# Recognition of a monooxygenase surface by a nanobody

A single glutamate, on a strand of antibiotic biosynthesis monooxygenase from Roseobacteraceae, holds three consecutive residues of a designed nanobody. All structures and binding outcomes described here are computational predictions, not measurements.

Target: MAVLVIAELKTAYERRDTLLEFVQTLAAHSRAEPGCLSYRPMLDVDQAGTIVIVEKWQSAAALEAHGQTAHMADFKAELGGVEVSIETFDIANPS

Starting nanobody: QVQLVESGGGLVQAGGSLRLSCAASRRILSNYAVAWFRQAPGKEREFVAKIGSFSGRTTYGDSVKGRFTISRDNAEYLVYLQMDSLKPEDTAVYYCAAGIFAAVSTTPEEYDYWGQGTQVTVSS

Numbering is sequential along each chain. The glutamate is target E87, hydrogen-bonded to S53, F54 and S55 of the binder's CDR2 loop, while binder R57 pairs with target D90. In CDR3, F101, A103 and V104 surround target I86, and T106, T107 and E110 reach the target's helical residues E64, Q68 and K76, respectively. Each variant is made from, and compared with, the best so far, called the working design.

1. Swap in F101Y, A103T and T106L, and predicted binding becomes far weaker. Previously, F101 lies against target M72, K76, L79 and I86, A103 touches I86, and T106 hydrogen-bonds to E64. The variant has no reliable bound structure. Hydroxyls may suit this largely nonpolar patch poorly, though the loss of threonine's hydroxyl could also matter. The starting design stays.

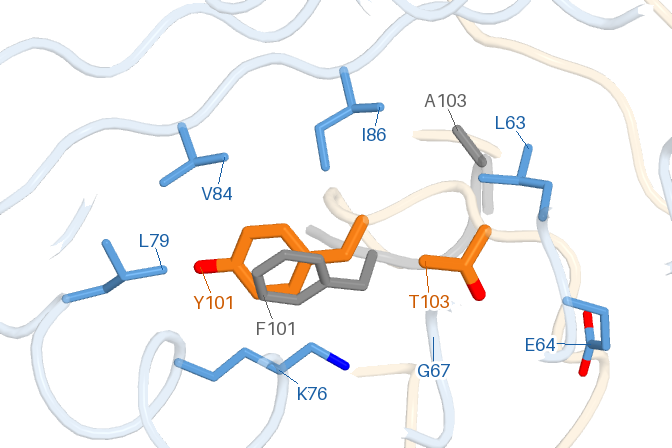
F101Y and A103T overlaid on the earlier pose near target E64, L79 and I86, with old side chains gray, new ones orange and target residues blue. Only one of the repeated predictions is pictured each time, with dashes for its possible hydrogen bonds; some don't hold up in repeat predictions, and the text doesn't count them.

2. Modelled binding deteriorates sharply after S53L and R57G. Leucine cannot repeat serine's hydrogen bond to target E87, and glycine gives up arginine's bond to T88, salt bridge with D90 and packing against V3 and F89. Either loss could explain why no convincing complex emerges. Neither mutation is kept.

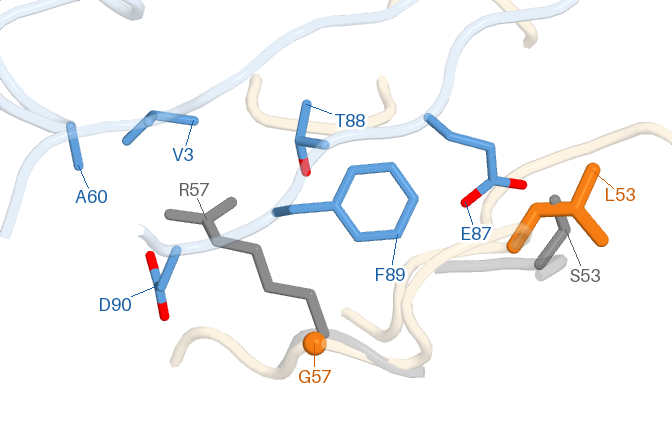
R57G and S53L overlaid on the earlier pose near target E87, T88 and D90.

3. As a result of V104M and T107S, predicted affinity increases. Methionine touches target L63 and I86 as valine does, and its longer, flexible chain may fill the space better. At binder position 107, the hydrogen bond switches from target Q68 to E64. Their separate contributions are unknown, and both enter the working design.

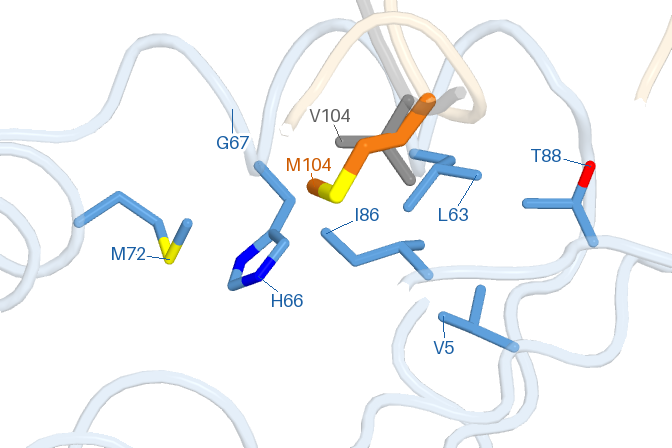
V104M beside target L63, M72 and I86.

4. F101Q and T106K are expected to lower affinity greatly. Glutamine puts a polar amide where the ring meets target M72, L79 and I86, plausibly a poor exchange. Lysine adds charge at a position whose backbone bonds to target E64. The variant cannot be placed with confidence and is dropped.

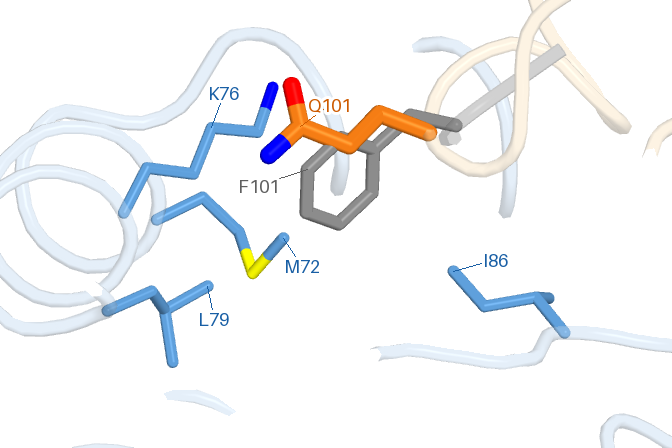
F101Q overlaid on the earlier pose among target M72, K76, L79 and I86.

5. With F54L and I100F, the nanobody ends up a weaker predicted binder. L54 keeps the backbone bond and packing with target E87 but loses F89. F100 only grazes target V84 and I86, whereas isoleucine rests against V84, so a rigid ring may fit this spot badly. The working design is unchanged.

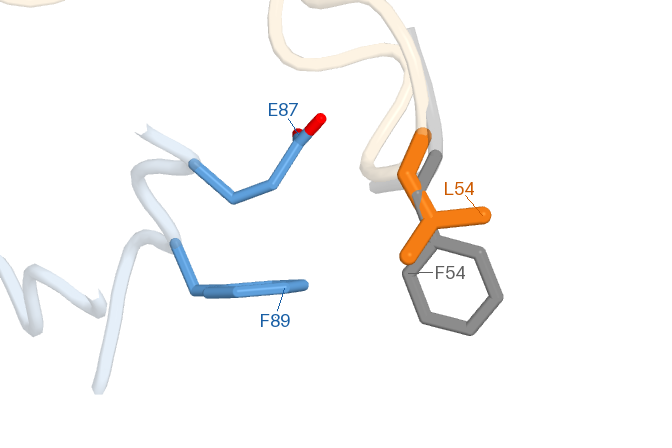
F54L beside target E87 and F89.

6. Computed binding improves after T106I and E110L. I106 retains the backbone bond to target E64, which needs no hydroxyl. L110 trades a salt bridge with target K76 for packing on G67 and Q68, and binder D112 takes over the lysine. Binder N31 and E109 also gain contacts with target E83 and Q68, while CDR2 loses some along F89 and its neighbors. Adding packing while keeping K76 paired may explain the gain. Both mutations are kept.

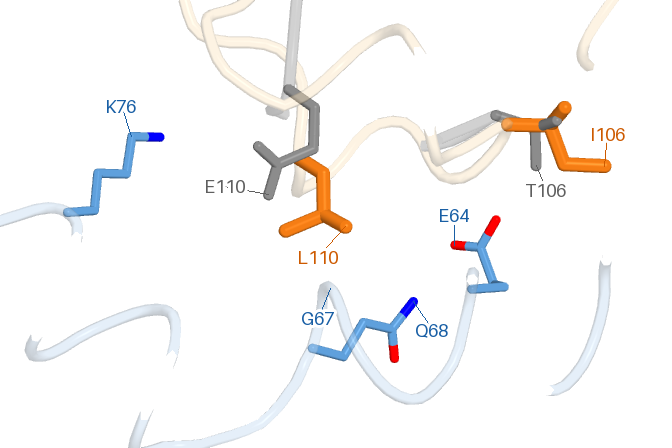
E110L and T106I near target E64, G67, Q68 and K76.

7. As a result of R57L and S105N, predicted affinity falls steeply. Leucine cannot replace arginine's salt bridge with target D90, and asparagine is bulkier than the serine bonded to target E64. With no dependable bound structure, either remains a possible cause. Both are discarded.

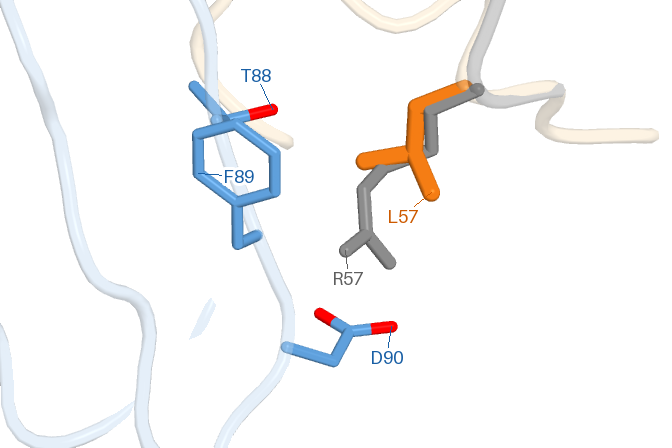
R57L overlaid on the earlier pose near target T88, F89 and D90.

8. G52W, F54K and I100M are together expected to raise affinity. Where glycine scarcely reaches target E87, tryptophan lies against it and hydrogen-bonds to T88. K54 preserves the backbone bond and packing with E87. M100 extends from target V84 to K76 and L79, although binder F101 loses L79 and R57 loses its packing on T88. Broader coverage probably helps, and all three are carried forward.

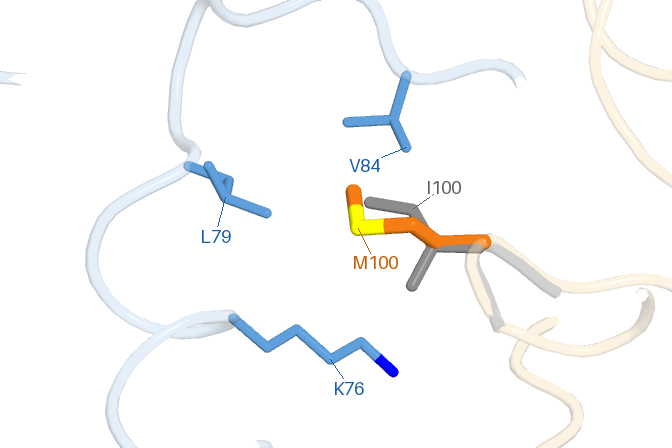
I100M beside target K76, L79 and V84.

9. Swap in N31H and S53H, and modelled binding is much weaker. In the working design, N31 of CDR1 rests on target E83 and S53 hydrogen-bonds to E87. Histidine can also donate hydrogen bonds, but its ring may be too large at one or both sites. No credible complex results, and the variant is set aside.

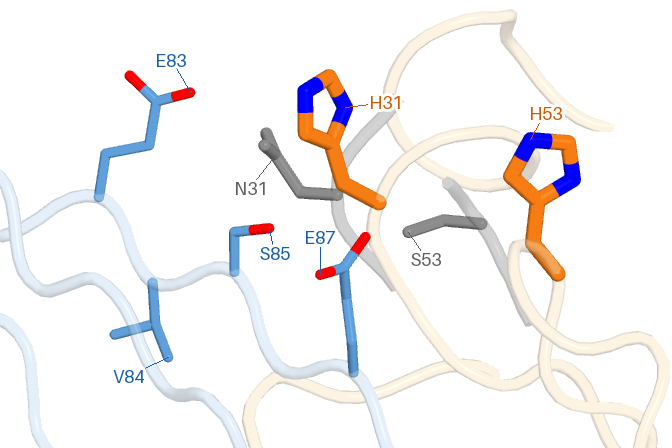
N31H and S53H near target E83, S85 and E87.

10. Predicted binding deteriorates greatly after M100I and M104T. The methionines cover target K76, L79 and V84, and L63, M72 and I86, respectively, whereas the variant has no secure placement. Earlier working designs tolerate I100, which casts suspicion on the short, polar threonine without proving the case. Both methionines stay.

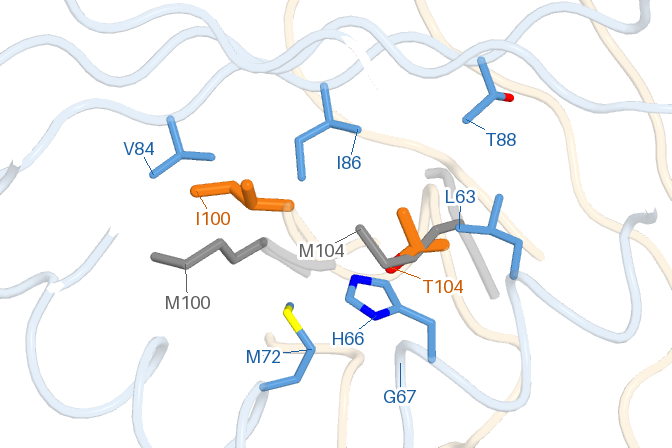
M104T and M100I near target L63, M72, V84 and I86.

11. As a result of I106T and S107N, computed affinity decreases sharply. T106 adds a side-chain bond and packing with target E64, while N107 gives up E64, keeps a bond to Q68 and gains one to the backbone of G67. Farther away, binder N31 loses target E83, and W52 and S53 lose E87, though CDR3 gains some packing. Local gains may come at the expense of the other loops. Neither mutation is retained.

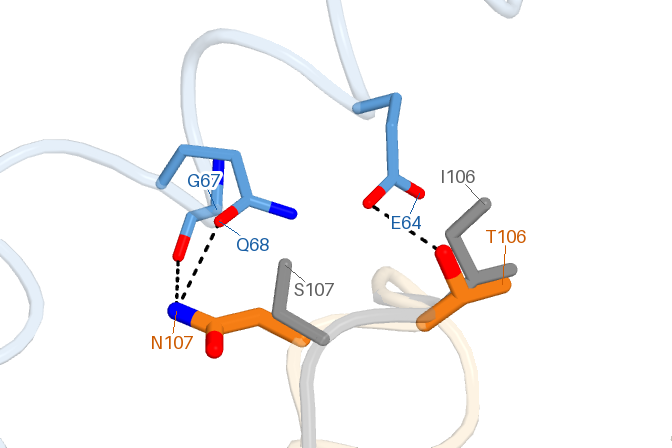
S107N and I106T near target E64, G67 and Q68, with the old binder overlaid on the new pose.

12. A103N and S105A are expected to weaken binding greatly. Asparagine brings a larger, polar group to the spot where alanine touches target I86, and A105 lacks serine's hydroxyl for bonding to target E64. Crowding at I86 is plausible, but no trustworthy structure is available to show it. The working design stands.

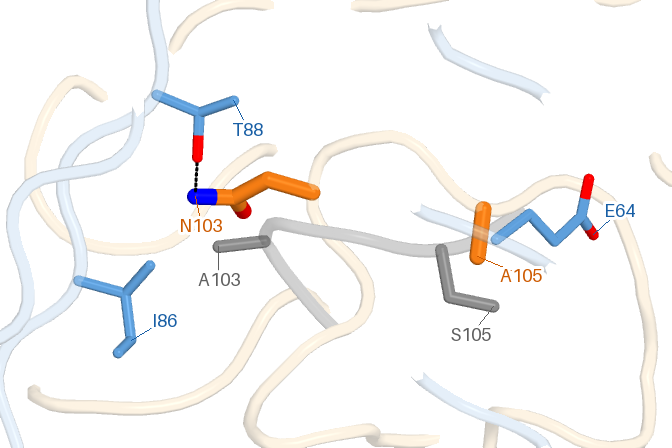
A103N and S105A near target E64, I86 and T88.

13. With S55K, M100Y and D112W, the nanobody ends up a far weaker predicted binder. The mutations remove the hydroxyl bonded to target E87, put a ring where methionine spans K76, L79 and V84, and eliminate the salt bridge with K76. The bound arrangement is uncertain, and any of these could be responsible. None is kept.

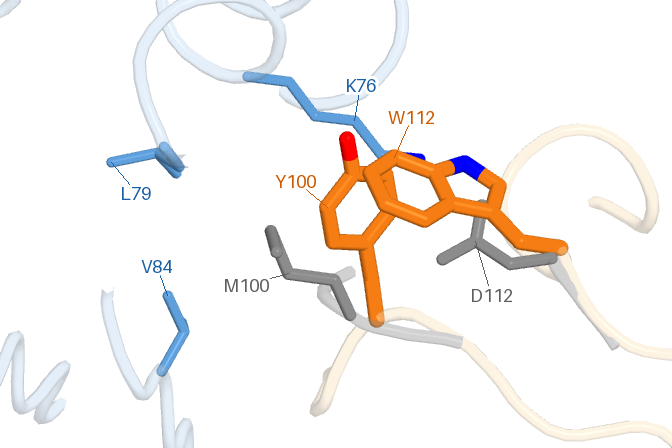
M100Y and D112W overlaid on the earlier pose near target K76, L79 and V84.

14. Modelled binding improves after S105G and S107A. Both serines lose their side-chain bonds to target E64, and position 107 also loses Q68. G105 hardly meets E64, but A107 bonds to it through the backbone and packs against it, while binder M104 gains target H66. Smaller residues may let the loop settle closer, and the hydroxyls appear dispensable in this combination. Both mutations join the working design.

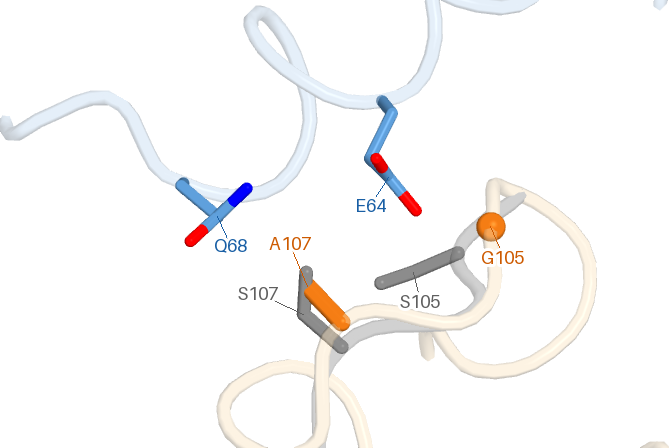
S107A and S105G near target E64 and Q68.

15. As a result of N31V and D112K, predicted affinity drops steeply. Valine cannot make the hydrogen bond that N31 now forms with target E83. Lysine reverses the charge facing target K76, likely turning attraction into repulsion. No well-defined complex emerges, and the pair is discarded.

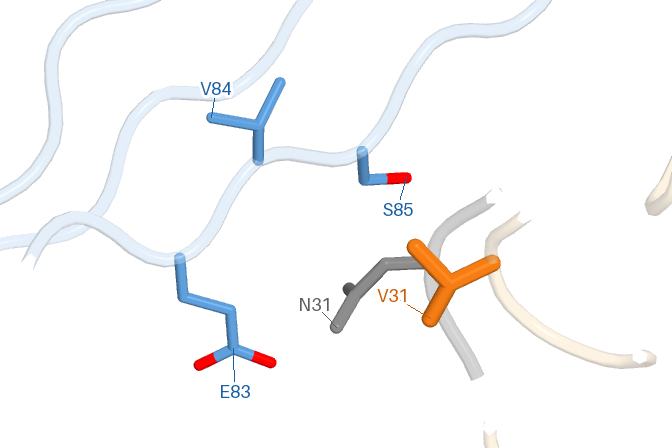
N31V near target E83, V84 and S85.

16. F101V and I106L are expected to lower affinity greatly. L106 preserves the backbone bond to target E64, but V101 only brushes G67 and the residues the ring packs against, M72, K76 and I86. Valine is probably too small for the patch, although leucine may contribute to the loss. Neither is kept.

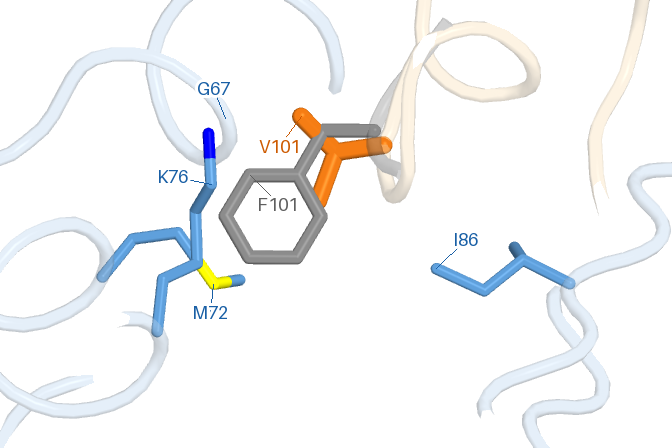
F101V among target G67, M72, K76 and I86.

The best design overall is variant 14, which carries G52W, F54K, I100M, V104M, S105G, T106I, T107A and E110L. It is predicted to bind far better than the starting nanobody, with a confidently modelled interface.

Best design: QVQLVESGGGLVQAGGSLRLSCAASRRILSNYAVAWFRQAPGKEREFVAKIWSKSGRTTYGDSVKGRFTISRDNAEYLVYLQMDSLKPEDTAVYYCAAGMFAAMGIAPELYDYWGQGTQVTVSS

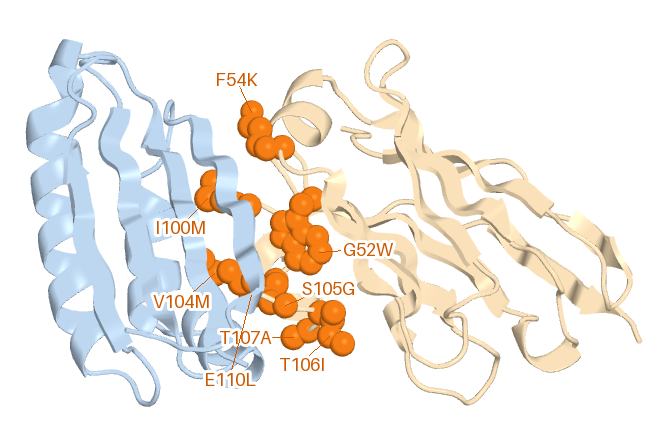
The final complex, with the target pale blue, the binder pale orange and side chains that differ from the start as orange spheres.

Because the mutations come in groups, preferences at single positions are inferences. Over the target's nonpolar patch of L63, M72, L79, V84 and I86, the predictions favor phenylalanine at binder position 101, flexible methionines at 100 and 104, and a small alanine at 103. Along target E87 and T88, they favor tryptophan at 52, serines at 53 and 55, and arginine at 57, with lysine accepted at 54, which bonds through its backbone.

Target E64 is best met by backbone bonds from binder I106 and A107, next to a glycine at 105, with L110 covering target G67 and Q68. Target K76 favors an acidic partner, here binder D112, and target E83 a modest hydrogen-bond donor such as binder N31. The predictions disfavor combinations that put rings at 100, shrink 101, add polar groups to the nonpolar patch, remove R57, leave K76 unpaired, or gain bonds near E64 while losing contact with E83 and E87.